# Reading a nanobody interface on a PadR family regulator

The target is a PadR family transcriptional regulator from an unclassified *Phenylobacterium*; the binder is a nanobody, a single antibody domain. Both are numbered sequentially along the chains shown.

Target sequence: MPEAIEIQLKKGALELCVLALLSHQDSYAYEIASRLADAIGMGEGTIYPLMRRLQGDGLVETYLVESPSGPPRKYYRLSESGRKTFEGQKDAWTSFSGAVDQIVFGGAE

Starting binder sequence: QVQLQESGGGLVQAGGSLRLSCAASGNIIEYLDIGWYRQAPGKEREFVAAITSGGRTKYADSVKGRFTISRDNAKNTVYLQMNSLKPEDTAVYYCASFEMGYWGQGTQVTVSS

Every structure here is a computed model and every effect on binding is a computed prediction; nothing was measured, and whether any of these designs really binds is unknown.

The target site combines helices, strands and a loop. Tyr30, Glu44, Tyr48, Pro49 and Arg52 lie in helices, Leu64, Arg73 and Lys74 in strands, and Pro71 and Pro72 in a loop. It therefore offers aromatic and greasy surface alongside both kinds of charge.

The binder meets it with two of its variable loops, CDR1 and CDR3, plus a few framework residues. In CDR1, Ile28, Tyr31 and Leu32 touched target Tyr48, while Asp33 formed a salt bridge with target Lys74. In CDR3, Ala96 met Pro71, Phe98 met Leu64 and Pro72, Met100 met Tyr48, and Tyr102 met Tyr30. Glu99 paired with Lys74 and also held Tyr30 backbone to backbone. Each variant below is compared with the parent, the best design so far.

## Isoleucine in place of Tyr31

When you put isoleucine in place of Tyr31 into the binder, predicted affinity for the target fell sharply, so the starting design remained the parent. Tyr31 sits in CDR1 against target Tyr48, Pro49 and Arg52. Isoleucine still touched all three, but it has neither an aromatic ring nor a hydroxyl, which may be why it suited this mixed surface less well. Contacts from binder Val2 to Glu44 and Tyr102 to Tyr30 also disappeared.

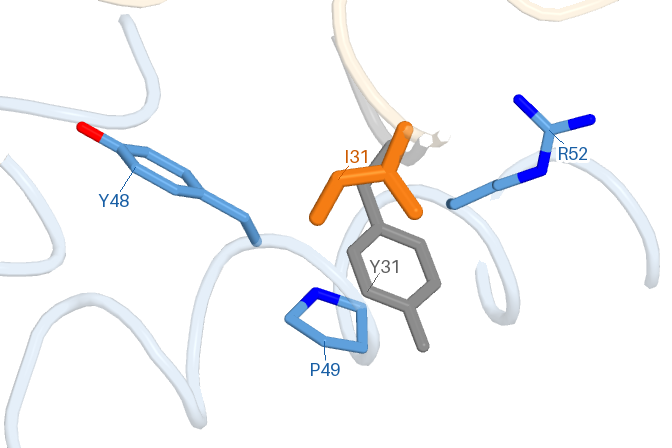
Isoleucine (orange) in place of binder Tyr31 (gray), with target Tyr48, Pro49 and Arg52 in blue. Only one of the repeated predictions is pictured each time, with dashes for its possible hydrogen bonds; the text goes by what most predictions agree on, which may be fewer bonds.

## Serine in place of Thr52, proline in place of Met100

The variant with serine in place of Thr52 and proline in place of Met100 was scored; the predicted verdict was detrimental, and the parent was kept. Position 52, in CDR2, had no steady target contact before or after. At position 100, in CDR3, methionine's contact with Tyr48 gave way to proline touching Tyr30, with a backbone hydrogen bond to Arg73. Neighboring Glu99 lost its backbone pairing with Tyr30 and its contact with Ala29. Proline's rigidity may have disturbed the loop, though the two swaps were not separated.

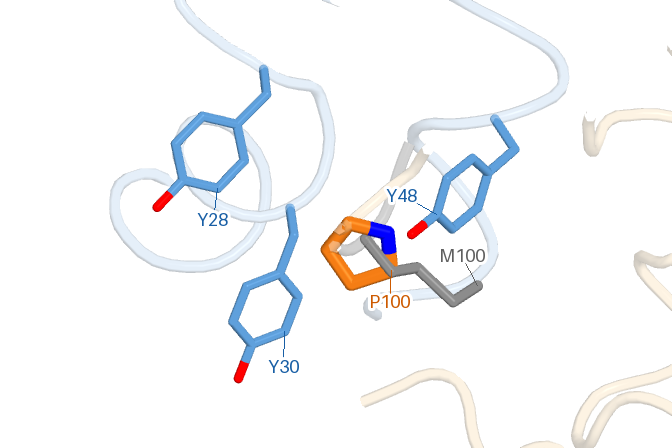
Proline in place of binder Met100, shown with target Tyr28, Tyr30 and Tyr48.

## Proline in place of Leu32

Probably, proline in place of Leu32 left the binder binding the target much less tightly, according to the prediction; the parent did not change. Leu32 is a CDR1 residue whose greasy side chain rested on target Tyr48. The model could not place the proline with confidence, so its contacts cannot be read. A plausible reason for the loss is that proline restricts the backbone and makes the loop harder to settle.

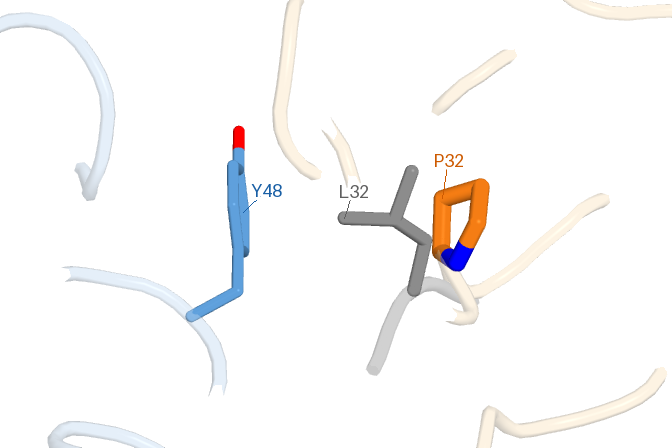
Proline in place of binder Leu32, shown with target Tyr48.

## Asparagine in place of Gly54, proline in place of Met100

With asparagine in place of Gly54 and proline in place of Met100, the binder was predicted to bind the target much less tightly, and the parent stayed. Position 54, in CDR2, made no steady contact in either version. Pro100 gave up methionine's contact with Tyr48 and made a backbone hydrogen bond to Arg73. Once more, Glu99 lost its backbone pairing with Tyr30. New contacts from Gln1 to Glu44 and Val2 to Tyr48 evidently did not compensate, but the result belongs to the pair of swaps.

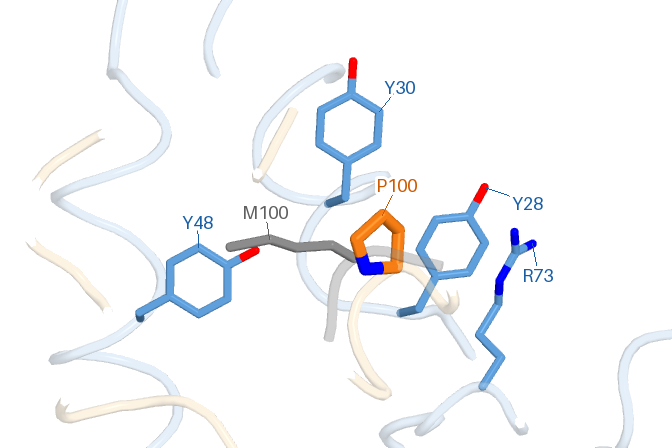
Proline in place of binder Met100 in the variant that also carries Asn54, with target Tyr28, Tyr30, Tyr48 and Arg73.

## Tryptophan in place of Tyr31

Here tryptophan in place of Tyr31 was examined. Predicted binding to the target was diminished by it, so the parent was retained. Tryptophan is aromatic, and it touched the same Tyr48, Pro49 and Arg52 as tyrosine had. It is also bulkier and lacks tyrosine's hydroxyl, either of which could explain the poorer fit. The contact list alone does not settle the matter.

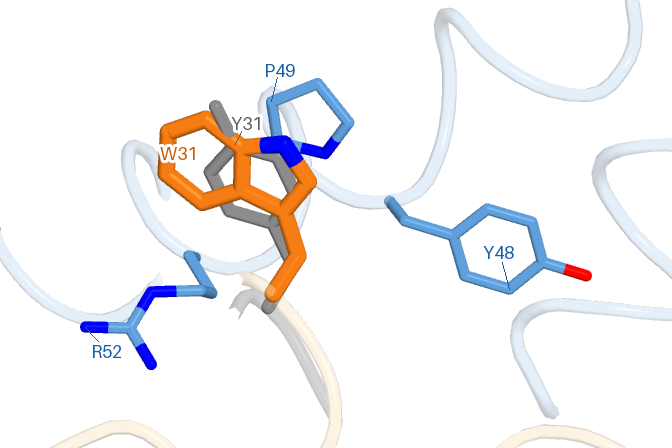
Tryptophan in place of binder Tyr31, shown with target Tyr48, Pro49 and Arg52.

## Aspartate in place of Ser53, tyrosine in place of Phe98

When you put aspartate in place of Ser53 and tyrosine in place of Phe98 into the binder, predicted affinity for the target rose, and this variant became the parent. Position 53, in CDR2, was only at the edge of Arg52 before and after, though a negative charge there should suit the arginine. In CDR3, Tyr98 kept phenylalanine's contacts with Leu64 and Pro72 and its backbone pairing with Lys74. The contacts scarcely changed, so they do not show which swap helped.

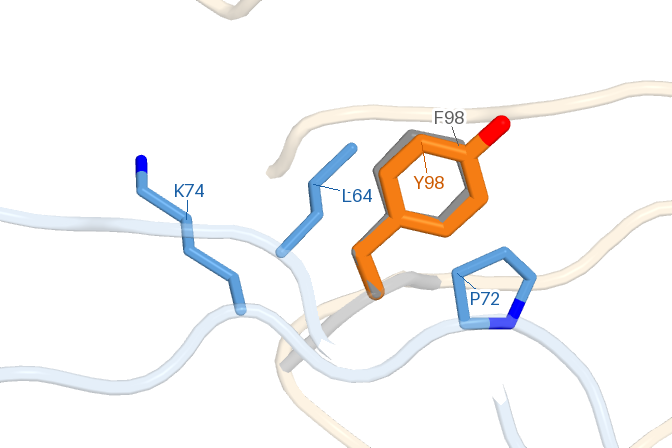
Tyrosine in place of binder Phe98, shown with target Leu64, Pro72 and Lys74.

## Glycine in place of Ser97, isoleucine in place of Met100, leucine in place of Tyr102

The variant with glycine in place of Ser97, isoleucine in place of Met100 and leucine in place of Tyr102 was scored; the predicted verdict was beneficial, and it became the new parent. All three positions are in CDR3. Position 97 had no steady contact either way. Ile100 touched Tyr30 where methionine had touched Tyr48, and Leu102 kept tyrosine's contact with Tyr30. Gln1 gained a hydrogen bond to Ser34 and a contact with Glu44, while Val2 lost its hold on Glu44. Compact greasy side chains may suit Tyr30, but no single swap can claim the gain.

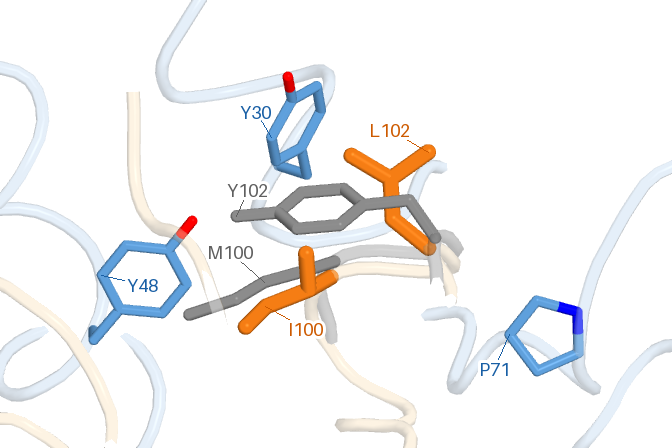
Isoleucine in place of binder Met100 and leucine in place of Tyr102, with target Tyr30, Tyr48 and Pro71.

## Leucine in place of Ala96

Probably, leucine in place of Ala96 left the binder binding the target more tightly, by the model's prediction, and the variant was carried forward as the parent. Ala96, in CDR3, had touched only Pro71. Leucine reached both Pro71 and Pro72, and its larger greasy side chain probably covered more of this nonpolar patch. Gly101 also gained a backbone hydrogen bond to Arg73, while framework Trp103 lost its contact with Gly70.

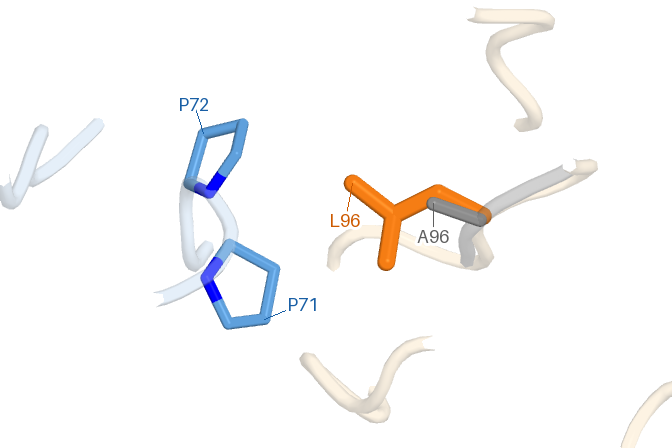
Leucine in place of binder Ala96, shown with target Pro71 and Pro72.

## Valine in place of Ile28, threonine in place of Glu30, alanine in place of Gly101

With valine in place of Ile28, threonine in place of Glu30 and alanine in place of Gly101, the binder was predicted to bind the target much less tightly, leaving the parent in place. In CDR1, Val28 still touched Tyr48, and position 30 had no steady contact in either form. In CDR3, Ala101 touched Arg73 but lost glycine's backbone hydrogen bond to it. Glu99's backbone pairing with Ala29 and Gln1's contacts with Ser34 and Glu44 vanished too. The added side chain at 101 may have shifted the loop, though the swaps came together.

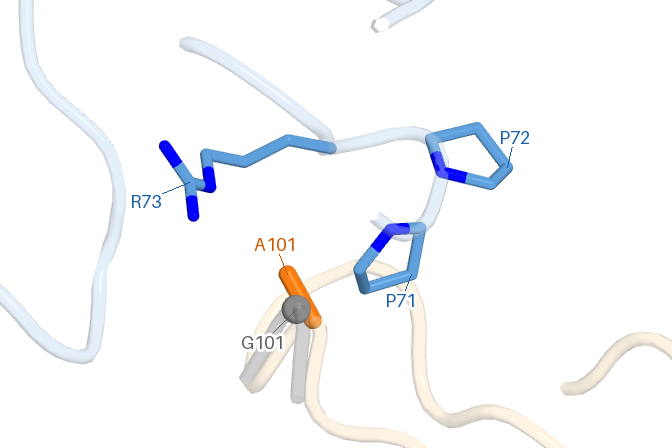
Alanine in place of binder Gly101, shown with target Pro71, Pro72 and Arg73.

## Arginine in place of Leu96

Here arginine in place of Leu96 was examined. Predicted binding to the target was greatly diminished by it, and the parent, with Leu96, was kept. Arginine held on to Pro71 but lost Pro72, and it placed a positive charge close to target Arg73. That repulsion is a likely reason for the loss. Tyr98 also lost Leu64, and Gly101 lost its backbone hydrogen bond to Arg73.

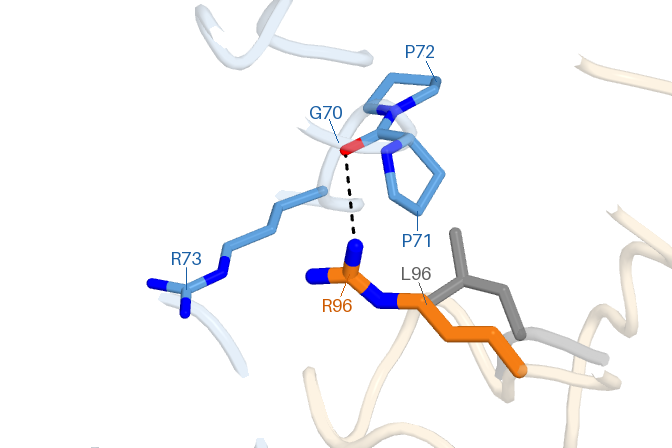
Arginine in place of binder Leu96, shown with target Gly70, Pro71, Pro72 and Arg73.

## Aspartate in place of Ile100

When you put aspartate in place of Ile100 into the binder, predicted affinity for the target fell steeply, so the parent was unchanged. In the parent, Ile100 touched both Tyr30 and Tyr48. Aspartate touched neither, and its negative charge sat close to target Glu44, which also carries one. Trading greasy contact for like charges probably explains much of the loss. Gln1's contacts with Ser34 and Glu44 went as well.

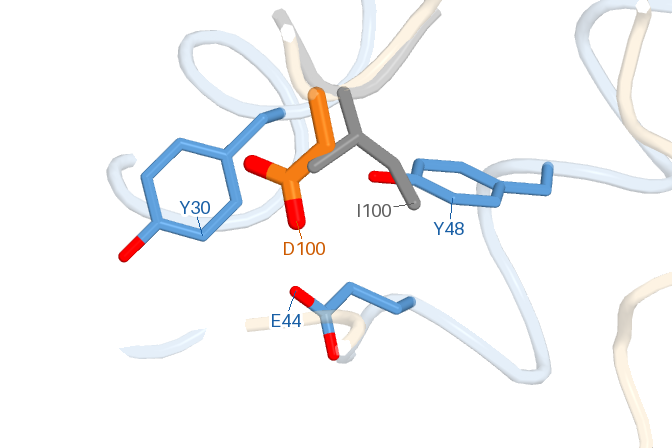
Aspartate in place of binder Ile100, shown with target Tyr30, Glu44 and Tyr48.

## Glutamine in place of Asp53, alanine in place of Gly101

The variant with glutamine in place of Asp53 and alanine in place of Gly101 was scored; the predicted verdict was detrimental, and the parent was retained. In this parent, Asp53 formed a salt bridge with Arg52. Uncharged glutamine could only touch that arginine, although binder Glu30 picked up a salt bridge to it instead. Ala101 again replaced the backbone hydrogen bond to Arg73 with side-chain contact, and Glu99 lost its pairing with Ala29. Losing Asp53's charge may have contributed, but the swaps were not isolated.

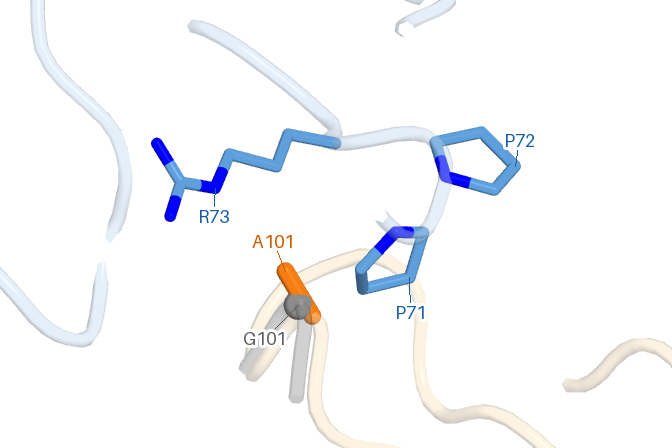
Alanine in place of binder Gly101 in the variant that also carries Gln53, with target Pro71, Pro72 and Arg73.

## Isoleucine in place of Glu99

Probably, isoleucine in place of Glu99 left the binder binding the target far less tightly, in the computed ranking; the parent held its place. Ile99 kept the backbone pairing with Ala29 and Tyr30, and even added contacts with Ala29 and Tyr76. What it could not keep was glutamate's salt bridge with Lys74. The likely lesson is that extra greasy contact did not pay for a lost charge partner.

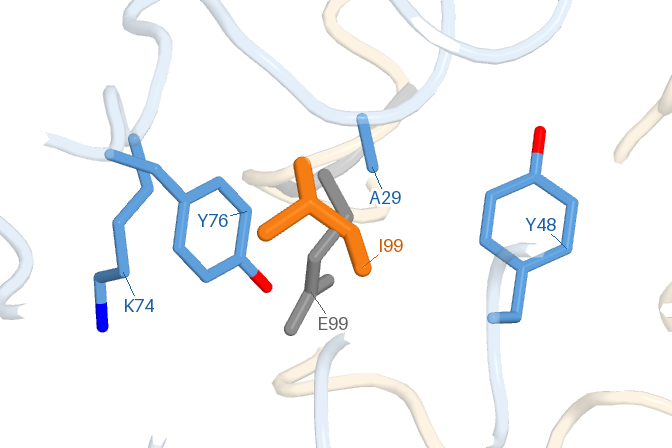
Isoleucine in place of binder Glu99, shown with target Ala29, Tyr48, Lys74 and Tyr76.

## Valine in place of Ile28, valine in place of Ile100, glutamate in place of Gly101

With valine in place of Ile28, valine in place of Ile100 and glutamate in place of Gly101, the binder was predicted to bind the target much less tightly, and the parent was kept. Val28 lost Tyr48, and Val100 kept Tyr48 but lost Tyr30. Glu101 gained a salt bridge with Arg73 and a contact with Tyr28, yet the backbone hydrogen bond to Arg73 was gone, as was Glu99's pairing with Ala29. The smaller valines may have left greasy surface uncovered, though the shares of the three swaps are unknown.

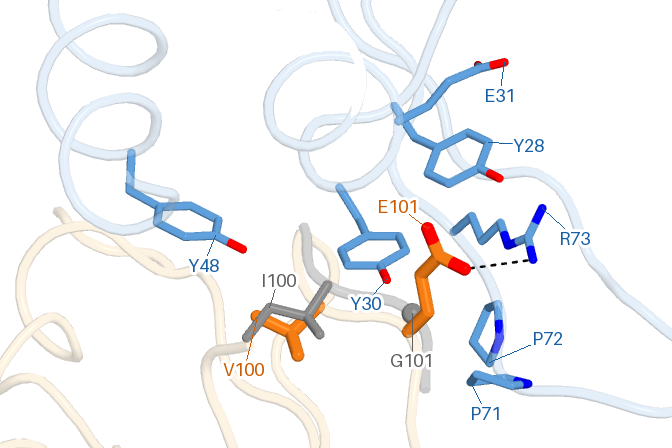
Glutamate in place of binder Gly101 and valine in place of Ile100, with target Tyr28, Tyr30, Glu31, Tyr48, Pro71, Pro72 and Arg73.

## Phenylalanine in place of Tyr31, phenylalanine in place of Tyr98, proline in place of Ile100

Here phenylalanine in place of Tyr31, phenylalanine in place of Tyr98 and proline in place of Ile100 were examined together. Predicted binding to the target was greatly diminished by them, so the parent stayed. Phe31 kept all of tyrosine's contacts. Phe98 kept Pro72 and its backbone pairing with Lys74, but exchanged Leu64 for Pro71. Pro100 left Tyr30 and Tyr48 for Tyr28 and Arg73. Two hydroxyls were lost along with those greasy contacts, but the combination hides which change mattered most.

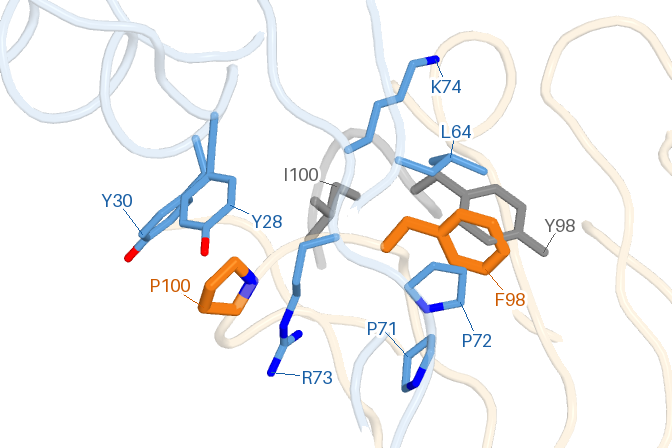
Phenylalanine in place of binder Tyr98 and proline in place of Ile100, with target Tyr28, Tyr30, Leu64, Pro71, Pro72, Arg73 and Lys74.

## Tryptophan in place of Tyr31, leucine in place of Gly101

When you put tryptophan in place of Tyr31 and leucine in place of Gly101 into the binder, predicted affinity for the target dropped greatly, and the parent was unchanged. Trp31 again touched Tyr48, Pro49 and Arg52. Leu101 touched Tyr28 and Arg73, but glycine's backbone hydrogen bond to Arg73 and Glu99's pairing with Ala29 were lost. A bulky residue at 101 may have displaced the loop; the pair does not prove it.

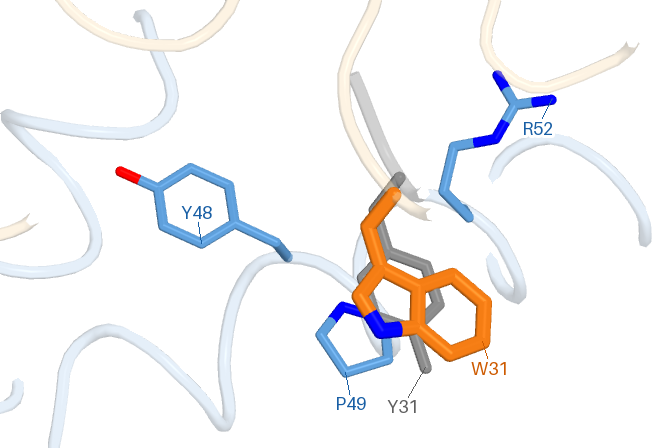
Tryptophan in place of binder Tyr31 in the variant that also carries Leu101, with target Tyr48, Pro49 and Arg52.

## Glutamine in place of Glu30, leucine in place of Tyr31, asparagine in place of Asp33

The variant with glutamine in place of Glu30, leucine in place of Tyr31 and asparagine in place of Asp33 was scored; the predicted verdict was detrimental, and the parent was kept. Gln30 gained a backbone hydrogen bond to Arg52, and Leu31 kept tyrosine's three contacts. Asn33, however, was left at the margin of Lys74, where aspartate had made a salt bridge. Asparagine carries no charge, a plausible part of the loss among three simultaneous swaps.

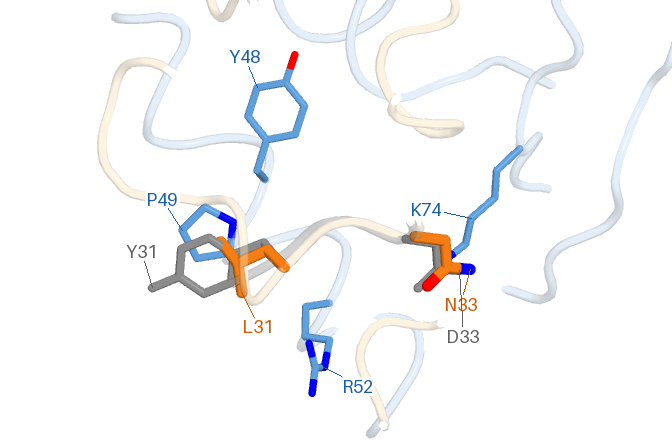
Leucine in place of binder Tyr31 and asparagine in place of Asp33, with target Tyr48, Pro49, Arg52 and Lys74.

## Glutamate in place of Ile28, glycine in place of Tyr31

Probably, glutamate in place of Ile28 and glycine in place of Tyr31 left the binder binding the target far less tightly, as modelled, so the parent remained. Glu28 lost isoleucine's contact with Tyr48. Gly31, with no side chain to offer, gave up Tyr48 and Pro49 and only grazed Arg52. Together the swaps stripped much of the CDR1 cover from Tyr48, the probable reason for the drop.

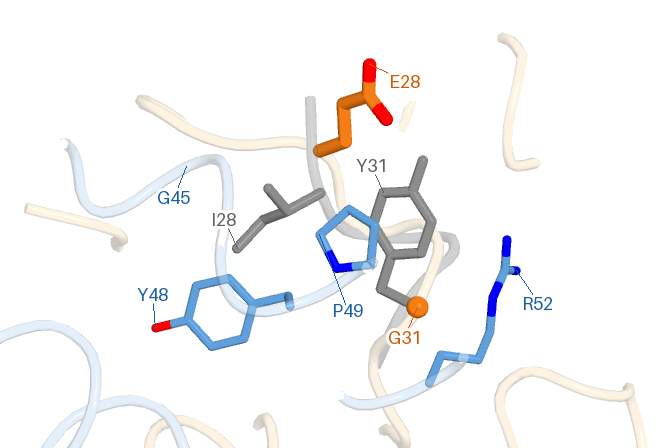
Glycine in place of binder Tyr31 and glutamate in place of Ile28, with target Gly45, Tyr48, Pro49 and Arg52.

## Phenylalanine in place of Leu32, serine in place of Asp33, lysine in place of Glu99

With phenylalanine in place of Leu32, serine in place of Asp33 and lysine in place of Glu99, the binder was predicted to bind the target much less tightly, and the parent was retained. The model gave no reliable placement for any of the three new residues, so their contacts are unknown. In the parent, Asp33 and Glu99 both formed salt bridges with Lys74. Removing one negative charge and reversing the other would be expected to work against that lysine.

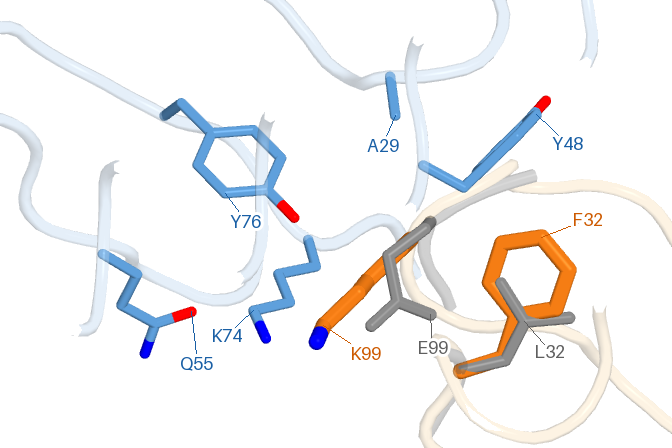
Lysine in place of binder Glu99 and phenylalanine in place of Leu32, laid onto the earlier design's pose, with target Ala29, Tyr48, Gln55, Lys74 and Tyr76.

## The best design and what this target wants

The best design was the variant that introduced Leu96. It differs from the start by Asp53, Leu96, Gly97, Tyr98, Ile100 and Leu102, and its predicted binding is far better than the starting design's.

Final binder sequence: QVQLQESGGGLVQAGGSLRLSCAASGNIIEYLDIGWYRQAPGKEREFVAAITDGGRTKYADSVKGRFTISRDNAKNTVYLQMNSLKPEDTAVYYCLGYEIGLWGQGTQVTVSS

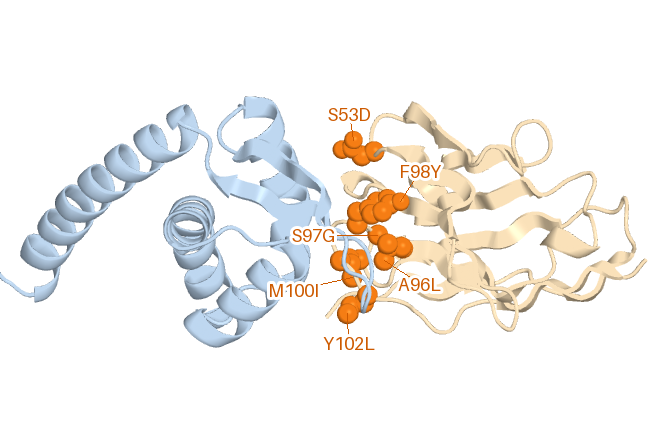
The whole final complex, with the target pale blue, the binder pale orange and the side chains that differ from the start as orange spheres.

The predictions favor a greasy CDR1 surface over target Tyr48, with tyrosine at 31 reaching on to Pro49 and Arg52. Every replacement tried at 31 lost ground, and isoleucine and tryptophan did so alone, even with the contacts kept. Leucine is favored at 32, where proline alone was costly. Isoleucine at 28 looks sensible, but was tested only in combinations.

Target Lys74 wants negative charge. Glu99 has the clearest support, since isoleucine alone was heavily penalized there; Asp33 probably helps too, though its replacements always came with others. Asp53 suits Arg52 on the same principle, with the same doubt.

In CDR3, leucine at 96 suits Pro71 and Pro72, while arginine there meets like charge at Arg73. Isoleucine at 100 suits Tyr30 and Tyr48; aspartate is a poor choice near Glu44, and proline appeared only in losing combinations. Tyrosine at 98 and leucine at 102 belong to favored combinations, but their separate worth is unproven.

Glycine at 101 is best left alone: alanine, glutamate and leucine each came with the loss of its backbone hydrogen bond to Arg73, though never as single swaps. Above all, the predictions favor matching charge and keeping the CDR3 backbone pairings over simply adding contacts.